The target is a phosphoribulokinase/uridine kinase domain-containing protein from Tetragenococcus halophilus, or possibly one domain of it. The site combines an acidic stretch, hydrophobic loops and a partly aromatic helical surface. The binder is a 64-residue minibinder. All structures and binding effects described here are computed, and none is measured.

Target sequence: MTNSKVVIVSGMGGSGKTTVVRELAKNYTNSKCLFFDDYDIDVLPSTPSLYTPIQLAVNQYDISALLEDLKMAYGSYAYLFVDFPFGYKHKSIKAIIDKVIYVKTPLDICFARRLLRDFKDETASSIKSVTEHYLNFGRPIFIDYENFVIQEADLIVDGTLDINTNIEIIKNNLL

Starting binder sequence: SKGEEQLAEFERQKQALLAEKLEDQEQYLRENPGASPEEYKAFVHANYQELYRLKPQFGLDIFQ

Modelled complex:
């Protein structure tokens, strides 16, 4: 019996990591996808304060519901593709991970993509406000998180490239 | 600094909202002691829905 290959896809908000997961699943028919955002992890009461050092904060996210689904699916699929922002850095999942792909997208592009996604029906004042918040304190937090969670990734792909190009890179270099 | 003030305001709003939603969750658990994992997951999703709007408004949607 062949073990499942657990492939994490990580990246900052707006990087395109979810698109990579979905397209990988289209290219690997015996596969299942799991998505961080489906488990409400980032809104649970256990979420760390932004004052918590990043190295400690990552492990305070309660990923148990995602991990339970991953363990239940394990062994039933050749590939398990997991949209998961923390790469290898969460102790609760590290032992089951076979590969980490990091989708590296310039943070200005990530921010622009999030504005288009989340602020399409918002006022100019609302857009100005979020932009000021990002420049005043948010951006350094994104930089610090990226610098930590990218570490030890098995493959880094450019999130600005065409998705089919990135899928071929992943297939030829990692899977 | 403006950055420090904005971070403190985010944390204040997050904690106030979480305190409200934690009380609602405690009431749910008291009223539904036999809830299945699926029922509990659905409650958590609905209960904490408002927090999904908070991080984007502060430019802090780090993982989404």
């Amino acid at each position: 019996m062949t073990n499942s290959k657990v492939v994490i896809v990580s990246g900052m908000g707006g990087s395109g990591k979810t698109t990579v997961v979905r397209e990988l699943a289209k290219n690997y028919t015996n596969s299942k996808c799991l998505f961080f955002d489906d488990y409400d992890i980032d809104v649970l009461p256990s979420t760390p304060s932004l004052y918590t050092p990043i190295q400690l904060a990552v492990n305070q996210y309660d990923i148990s519901a995602l991990l339970e689904d991953l363990k239940m699916a394990y062994g039933s699929y050749a590939y398990l593709f997991v949209d998961f922002p923390f790469g290898y850095k969460h102790k609760s999942i590290k032992a089951i991970i076979d590969k980490v792909i990091y989708v590296k997208t310039p943070l200005d592009i990530c921010f622009a993509r999030r504005l288009l996604r989340d602020f399409k029906d918002e006022t100019a004042s609302s857009i100005k406000s979020v932009t000021e918040h990002y420049l005043n304190f948010g951006r350094p937090i994104f930089i610090d998180y990226e610098n930590f969670v990218i570490q030890e990734a098995d493959l880094i792909v450019d999130g600005t490239l065409d998705i089919n190009t990135n899928i071929e890179i992943i297939k030829n270099n990692l899977l | 600094s403006k950055g420090e003030e904005q971070l403190a305001e985010f944390e204040r709003q997050k904690q106030a909202l979480l305190a409200e939603k934690l009380e609602d969750q405690e009431q749910y658990l008291r009223e539904n002691p036999g809830a299945s994992p699926e029922e509990y997951k659905a409650f958590v999703h609905a209960n904490y829905q408002e927090l999904y709007r908070l991080k984007p408004q502060f430019g802090l949607d780090i993982f989404q």

The binder's first helix runs past target Pro45, Leu50 and Phe137. Its second faces target Asp40, Asp42 and Val43, and its tail reaches target Phe86, Phe142 and Tyr145. Each candidate is compared with the parent sequence, the best design up to that point.

## Candidate 1: L7W

Q: Is predicted binding diminished in the L7W variant?

A: Yes, greatly. Binder Leu7, in the first helix, rests against target Leu50, Tyr51 and Phe137. Tryptophan keeps these neighbors and adds target Ile141, while binder Gln6 stops touching target Asn136. The bulky ring may fit poorly, though the contacts alone do not explain so large a loss. Leucine stays.

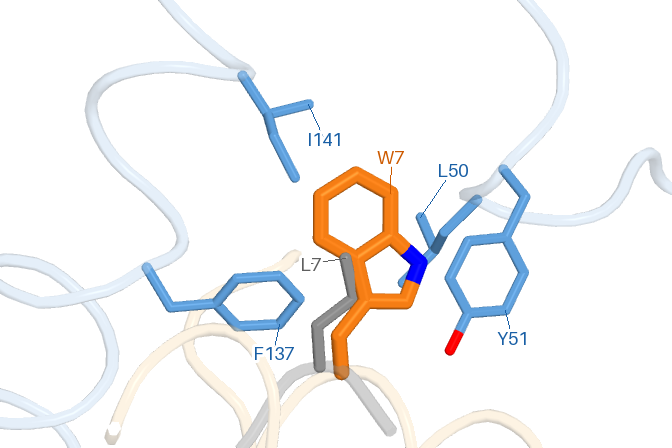
L7W is shown with the old side chain in gray, the new one in orange, and target Leu50, Tyr51, Phe137 and Ile141 in blue. Each close-up shows one of several predicted models, with close polar atoms joined by dashes; some don't hold up in repeat predictions, and the text doesn't count them.

## Candidate 2: P56A

Q: Assume P56A is introduced. Is binding predicted to drop?

A: No, it is predicted to rise. Both proline and alanine at this second-helix position only graze target Phe119 and Val130. Nearby, the backbone of binder Gln57 gains a hydrogen bond to target His133, and binder Asp61 switches its salt bridge from target Arg117 to Arg114. Alanine restores the backbone NH that proline lacks, which probably helps the helix settle. P56A enters the parent sequence.

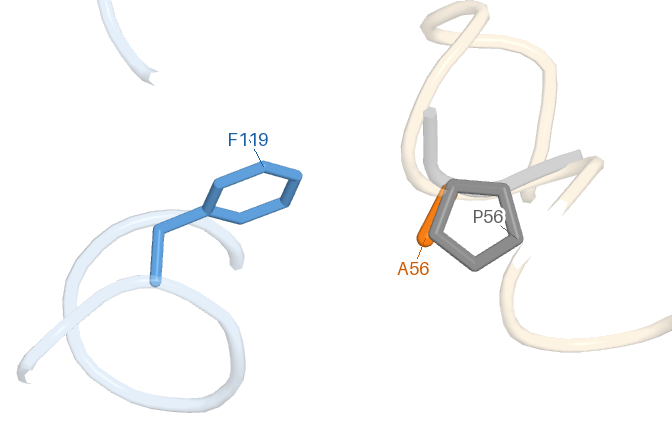
P56A is shown beside target Phe119.

## Candidate 3: K2L and I62P

Q: Is the K2L/I62P variant worth synthesizing for tighter binding?

A: No, it is predicted to bind far worse. Leucine at the start of the binder's first helix makes fuller contact with target Asn136 than lysine does. In the tail, Ile62 nestles among target Met12, Ile141, Phe142 and Tyr145, whereas proline retains just Phe142 and the backbone hydrogen bond to target Gly13. Lost hydrophobic packing is the likelier cause, although neither mutation is tested alone. Both are discarded.

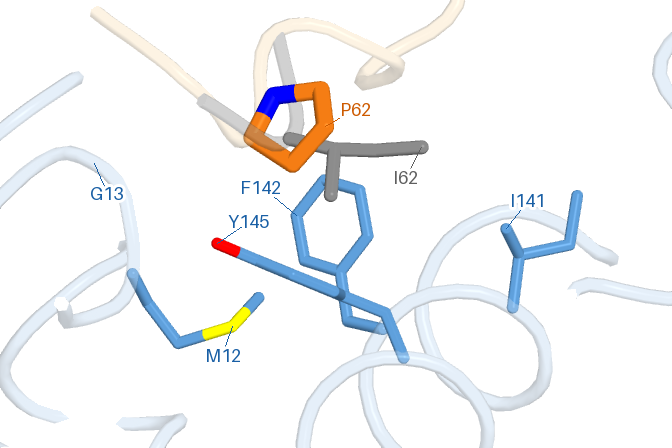
I62P is shown with target Met12, Gly13, Ile141, Phe142 and Tyr145.

## Candidate 4: Y52I and Q57M

Q: Is binding diminished in the Y52I/Q57M variant?

A: No, it is essentially undiminished in the prediction. In the second helix, isoleucine keeps Tyr52's contact with target Val43 but gives up its packing and hydrogen bond with target Asp40. Binder Met57 loses the backbone bond to target His133. Hydrogen bonds gained elsewhere, including one from binder Lys55 to the backbone of target Asp42, may compensate. The parent sequence stands.

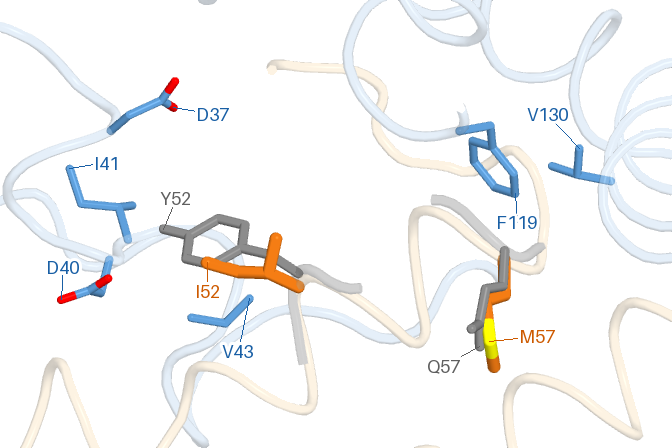
Y52I and Q57M are shown with target Asp40, Val43, Phe119 and Val130.

## Candidate 5: Q6N

Q: Suppose Q6N is introduced. Is binding predicted to drop?

A: No, it is predicted to stay about level. Gln6, in the first helix, lies against target His133, Asn136 and Phe137. The shorter asparagine still touches Phe137 and forms a hydrogen bond to His133, while binder Gln57 loses its own bond to that histidine. Either amide seems to serve, and glutamine is retained.

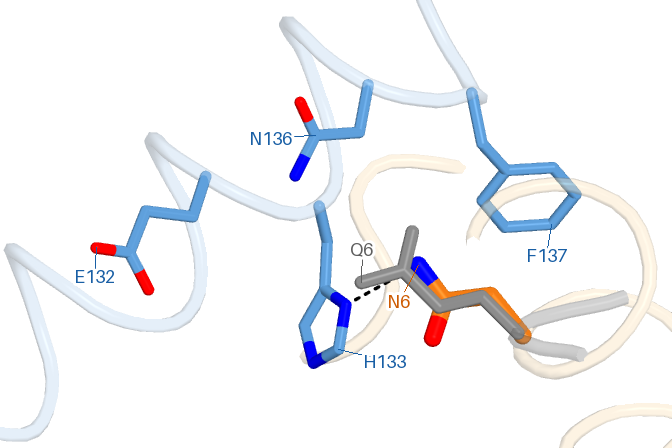
Q6N is shown with target His133, Asn136 and Phe137.

## Candidate 6: L18P

Q: If the goal is tighter binding, is L18P worth making?

A: No, its predicted binding is much weaker. Binder Leu18 leans on target Pro45, and proline makes no lasting contact. The second helix suffers too, losing the packing of His45 on target Asp40 and the salt bridge from Lys55 to target Asp42. A proline within the first helix probably distorts it and shifts its neighbor. It is rejected.

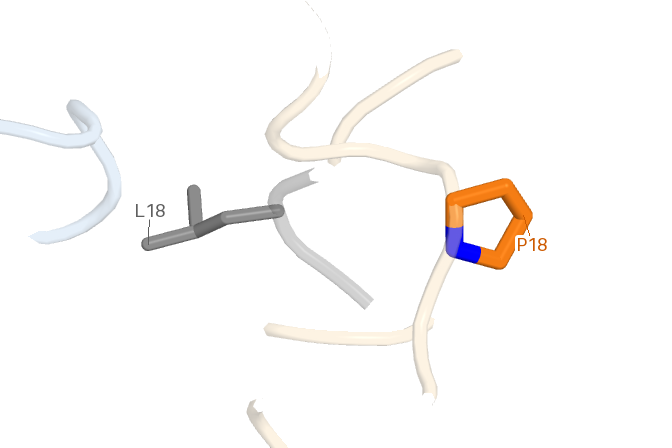
L18P is shown with the old binder laid onto the new pose and no target residue close enough to draw.

## Candidate 7: R53E

Q: Does R53E diminish predicted binding?

A: No, it changes little. Arg53, in the second helix, forms a salt bridge with target Glu122, which glutamate cannot do. Binder Asp61 also loses its bridge to target Arg114, while binder Gln6 and Lys14 regain hydrogen bonds. The Glu122 pairing appears dispensable, but without a gain the parent sequence keeps arginine.

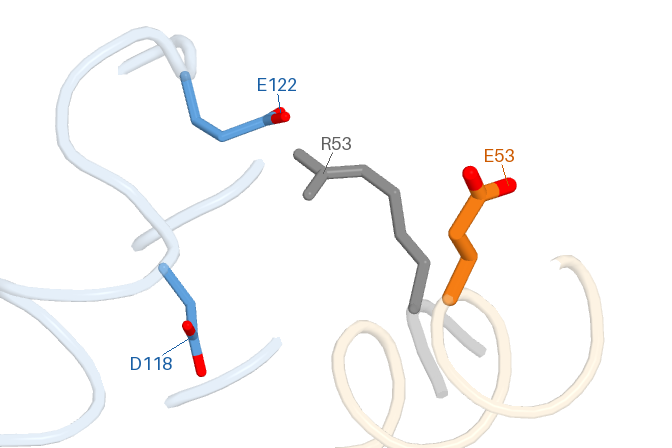
R53E is shown with target Asp118 and Glu122.

## Candidate 8: K55P

Q: Assume K55P is introduced. Is binding predicted to fall?

A: Yes, it is predicted to fall sharply. Binder Lys55 pairs with target Asp42, whereas proline has no stable contact, and binder Asp61 lets go of target Arg114. Proline both removes a charge and may disrupt the second helix, and this candidate cannot separate those effects. It is not carried forward.

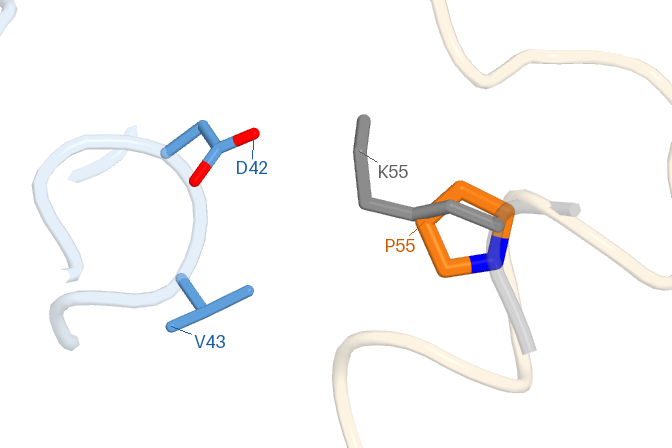
K55P is shown with target Asp42 and Val43.

## Candidate 9: L7E, A8V, H45K and G59P

Q: Is the L7E/A8V/H45K/G59P variant worth synthesizing for tighter binding?

A: No, it is predicted to be far worse, and its placement is too uncertain to read new contacts. In the parent sequence, Leu7 touches target Leu50 and Tyr51, Ala8 grazes Tyr51, His45 hydrogen-bonds to target Asp40, and Gly59 skims target His133 and Tyr134. A charge against a hydrophobic patch or a rigid proline at the start of the tail could each be costly, but no single mutation can be blamed. None is kept.

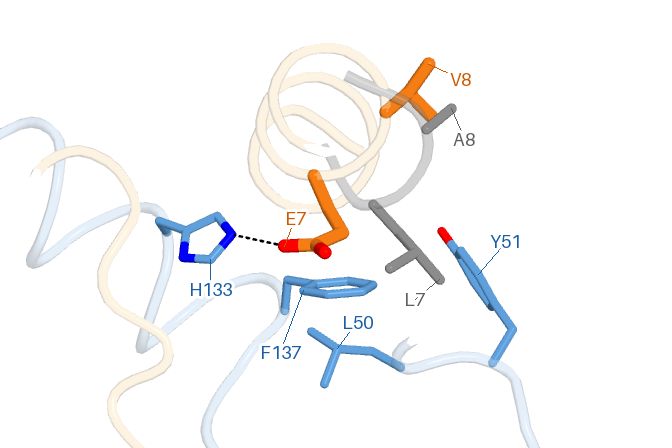
L7E and A8V are shown with target Leu50, Tyr51, His133 and Phe137.

## Candidate 10: Y52K and K55L

Q: Is binding diminished in the Y52K/K55L variant?

A: No, it is predicted to be enhanced. Binder Lys52 keeps tyrosine's packing on target Asp40 and Val43, and replaces its hydrogen bond with salt bridges to target Asp37, Asp40 and Asp42. Binder Leu55 trades lysine's bridge to Asp42 for packing against Asp42 and Val43. Binder Gln49 also gains a hydrogen bond to Asp40. The pair plausibly suits this surface by placing positive charge among the aspartates and a hydrophobic group by the valine. Both join the parent sequence.

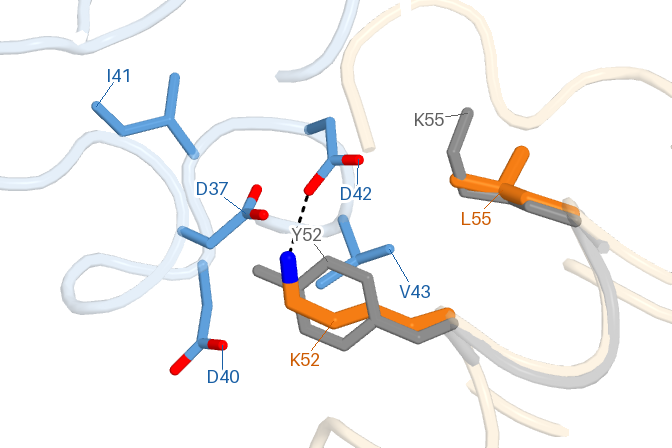
Y52K and K55L are shown with target Asp37, Asp40, Asp42 and Val43.

## Candidate 11: Q25N and Q64S

Q: Suppose Q25N and Q64S are introduced. Is binding predicted to drop?

A: No, it is predicted to hold roughly steady. Binder position 25, in the first helix, has no lasting target contact with either amide. At the tail's end, serine hydrogen-bonds to target Asp37 where glutamine bonds to Asp42, and the backbone bond to target Arg117 persists. This looks like an even exchange, and neither mutation is adopted here.

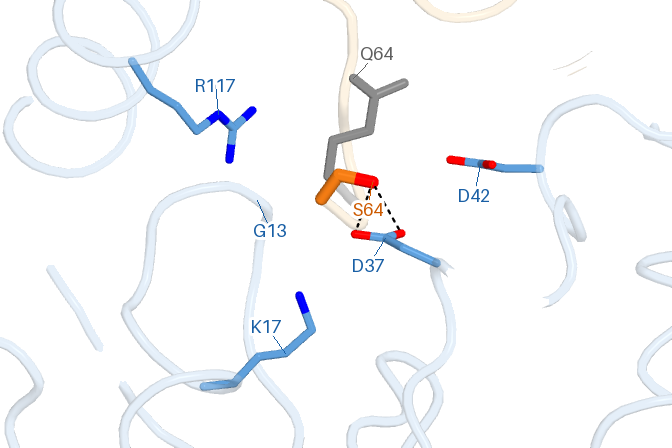
Q64S is shown with target Asp37, Asp42 and Arg117.

## Candidate 12: K52Y and A56S

Q: Is the K52Y/A56S variant worth making for tighter binding?

A: Probably not, as predicted binding looks unchanged. Binder Tyr52 replaces the lysine's salt bridges with a hydrogen bond to target Asp40, still touching Val43. Binder Ser56 only brushes target Phe119, which alanine now contacts. Binder Glu11 picks up contacts with target Ser49, Leu50 and Tyr51, perhaps offsetting these losses. Lys52 thus seems replaceable with Leu55 present, which cautions against crediting the earlier gain to charge alone. The parent sequence stands.

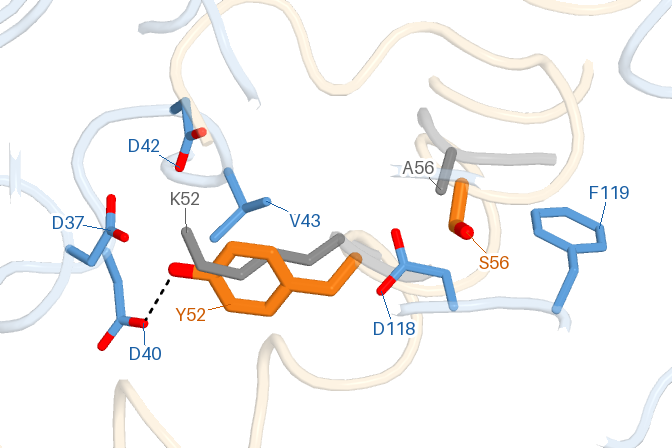
K52Y and A56S are shown with target Asp37, Asp40, Asp42, Val43 and Phe119.

## Candidate 13: Y48F, K52Y, L60I and F63R

Q: Is predicted binding diminished in the Y48F/K52Y/L60I/F63R variant?

A: Yes, severely, and no reliable binding geometry emerges. In the parent sequence, Tyr48 and Lys52 cover target Asp40 and Val43, and Leu60 touches target Leu50 and Phe137. Binder Phe63 sits among target Phe36, Tyr61, Pro85, Phe86 and Tyr145. Putting charged arginine into that aromatic pocket is the most drastic change and a likely cause, though it is not isolated. All are dropped.

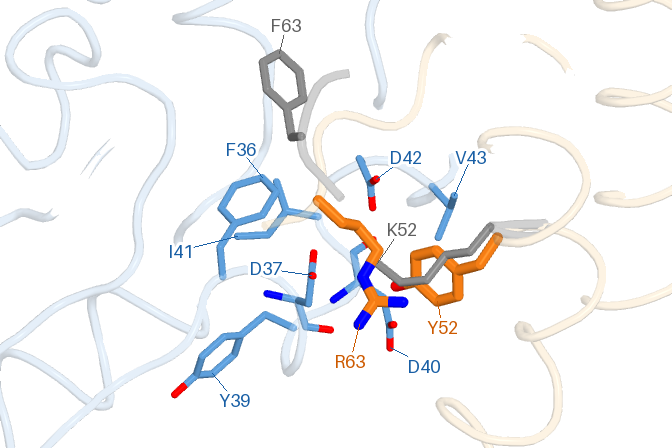
F63R and K52Y are shown on the earlier design's pose, with target Phe36, Asp37, Asp40, Asp42 and Val43.

## Candidate 14: G3L, Q6E, K41Q and D61E

Q: Assume G3L, Q6E, K41Q and D61E are introduced. Is binding predicted to drop?

A: Yes, it is predicted to drop steeply. In the first helix, Leu3 gains packing on target Phe137, while Glu6 still bonds to target His133 but loses Asn136. Binder position 41 has no steady contact either way. In the tail, Glu61 loses aspartate's salt bridge to target Arg114 yet remains near the negative target Asp118. Unrelieved repulsion may contribute, but that bridge also vanishes in candidate 7 at little cost, so the cause is uncertain. None is retained.

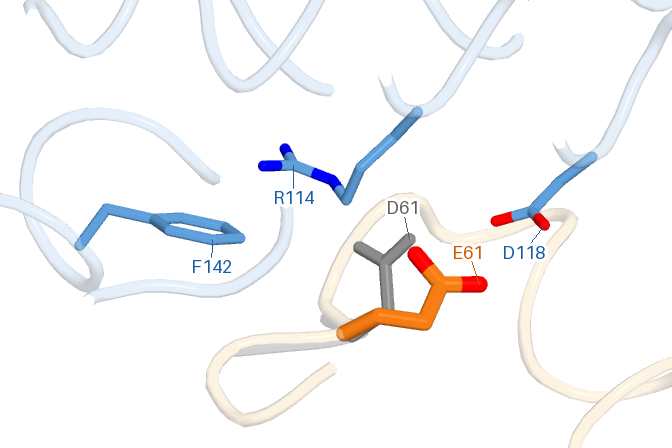
D61E is shown with target Arg114, Asp118 and Phe142.

## Candidate 15: L18S

Q: Is L18S worth synthesizing if the goal is tighter binding?

A: Probably not, since predicted binding is about the same. Serine barely reaches target Pro45, against which binder Leu18 rests. That contact therefore seems to matter little, supporting the inference that L18P fares badly because it disturbs the helix. Leucine remains.

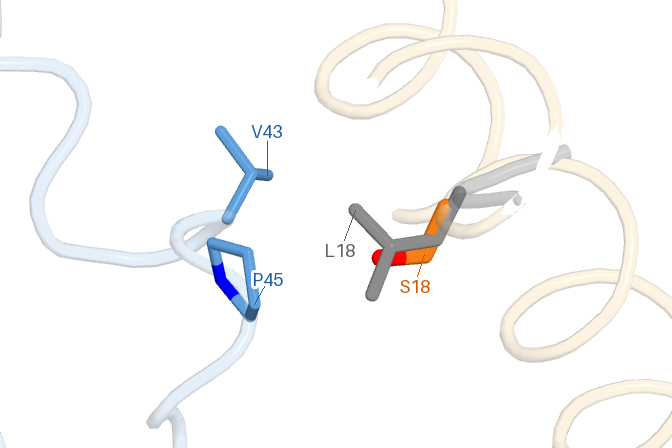
L18S is shown with target Val43 and Pro45.

## Candidate 16: S36G, Q57K, G59A and Q64S

Q: Is binding diminished in the S36G/Q57K/G59A/Q64S variant?

A: No, the prediction is for enhanced binding. Binder position 36, in the loop between helices, stays clear of the target. Binder Lys57 loses glutamine's contact with target Phe119 but keeps the backbone bond to His133. Binder Ala59 settles against target His133 and Tyr134, which glycine only skims. Binder Ser64 gives up the bond to target Asp42 and keeps the backbone bond to Arg117. Alanine's methyl group filling a small gap is an attractive explanation, but the credit belongs to the set. All four enter the parent sequence.

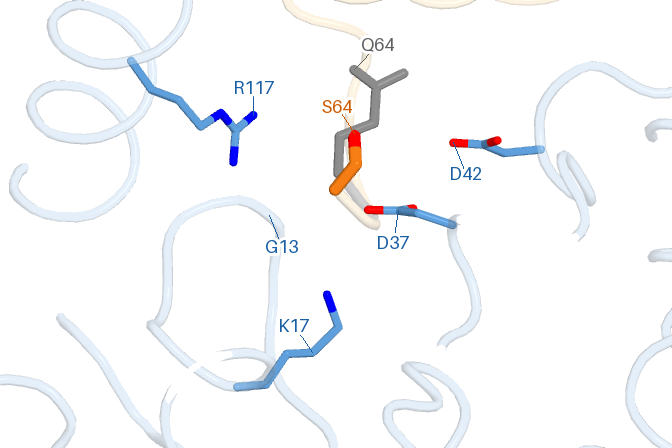
Q64S is shown with target Asp37, Asp42 and Arg117.

## Candidate 17: L7Y, K52I, L55V and I62L

Q: Suppose L7Y, K52I, L55V and I62L are introduced. Is binding predicted to drop?

A: Yes, a large drop is predicted. Binder Tyr7 leaves target Phe137 for Leu50 and Tyr51, and binder Phe10 loses Leu50. Binder Ile52 keeps only target Val43, giving up Asp37 and Asp40, while the shorter Val55 loses Leu55's hold on target Asp42 and Val43. Binder Leu62 preserves isoleucine's contacts and adds target Met12. A looser second helix and another large ring at position 7 are both plausible causes. The set is discarded.

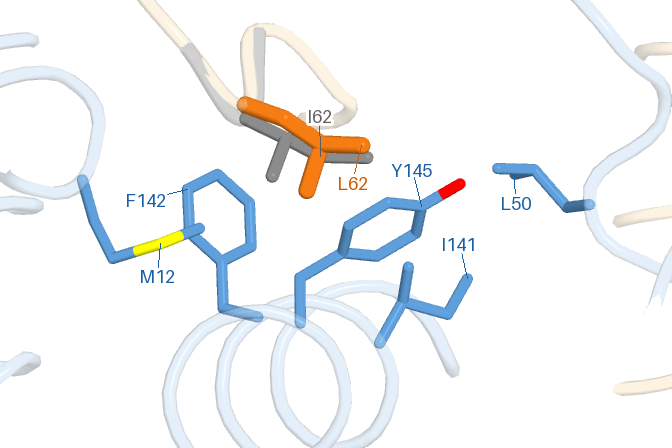
I62L is shown with target Met12, Ile141, Phe142 and Tyr145.

## Candidate 18: K52Y and F63Y

Q: Is the K52Y/F63Y variant worth making for tighter binding?

A: No, it is expected to bind much more weakly. Binder Tyr52 touches only target Val43, and binder His45 and Tyr48 lose their packing on target Asp40. Binder Tyr63 stays in the aromatic pocket but exchanges target Phe36 for Asp42. Because K52Y is tolerated in candidate 12, suspicion falls on burying a hydroxyl at position 63, although the two backgrounds differ. Neither mutation is kept.

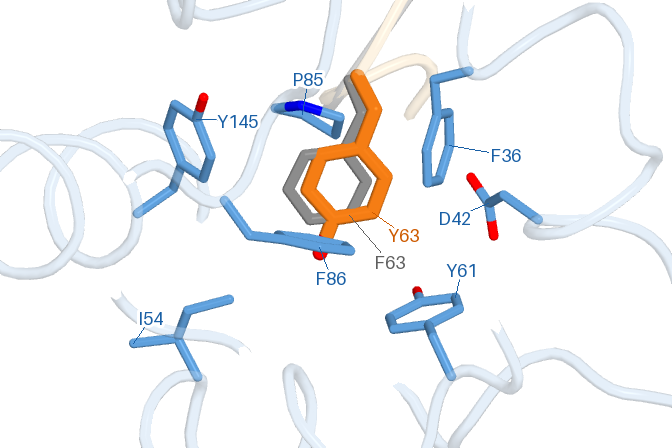
F63Y is shown with target Phe36, Asp42, Tyr61, Pro85, Phe86 and Tyr145.

## Candidate 19: D24Q

Q: Does D24Q diminish predicted binding?

A: No, it is about the same. Neither residue at this first-helix position makes lasting contact with the target. Binder Lys52 regains salt bridges to target Asp37 and Asp42 without a clear benefit, another hint that extra ion pairs need not help. Aspartate stays.

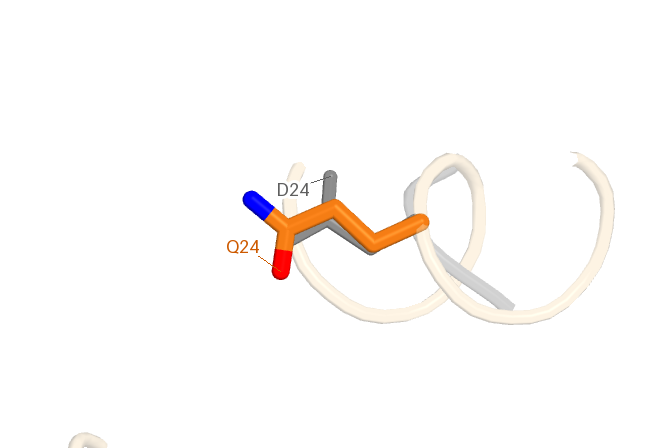
D24Q is shown with no target residue close enough to draw.

## The resulting design

The best design is candidate 16, which differs from the start by S36G, Y52K, K55L, P56A, Q57K, G59A and Q64S. It is predicted to bind far better than the starting binder, and its interface is modelled with confidence.

Final binder sequence: SKGEEQLAEFERQKQALLAEKLEDQEQYLRENPGAGPEEYKAFVHANYQELKRLLAKFALDIFS

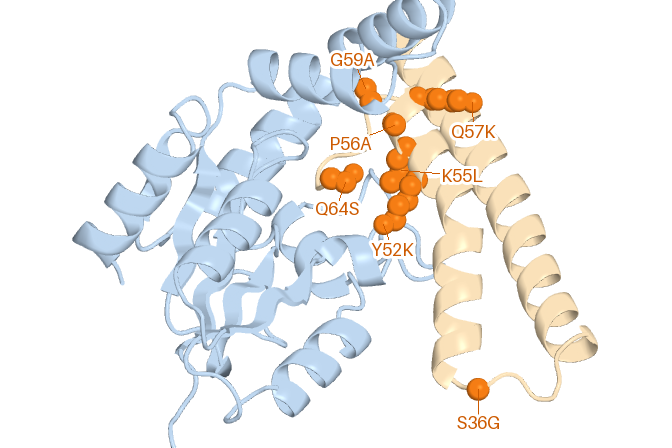
The whole final complex is shown with the target in pale blue, the binder in pale orange, and side chains that differ from the start as orange spheres.

## What this target wants

The predictions favor a hydrophobic binder tail, with Phe63 in the pocket around target Phe86 and Tyr145, Ile62 against target Ile141 and Phe142, and Leu60 beside target Leu50 and Phe137. Small Ala59 fits against target His133 and Tyr134, and Asp61 pairs with target Arg114.

Along the second helix, they favor hydrophobic cover for target Val43 from binder Tyr48, Leu51 and Leu55, with polar partners for target Asp40 at binder positions 45, 49 and 52. Lysine suits position 52, though tyrosine can serve. Alanine is preferred to proline at 56. In the first helix, they favor leucine at 7 and accept either amide at 6.

The predictions argue against proline at binder positions 18 and 55 and tryptophan at 7. Less certainly, because these changes come in combinations, they also disfavor tyrosine or glutamate at 7, proline at 59 or 62, valine at 55, glutamate at 61, and a charge or hydroxyl at 63.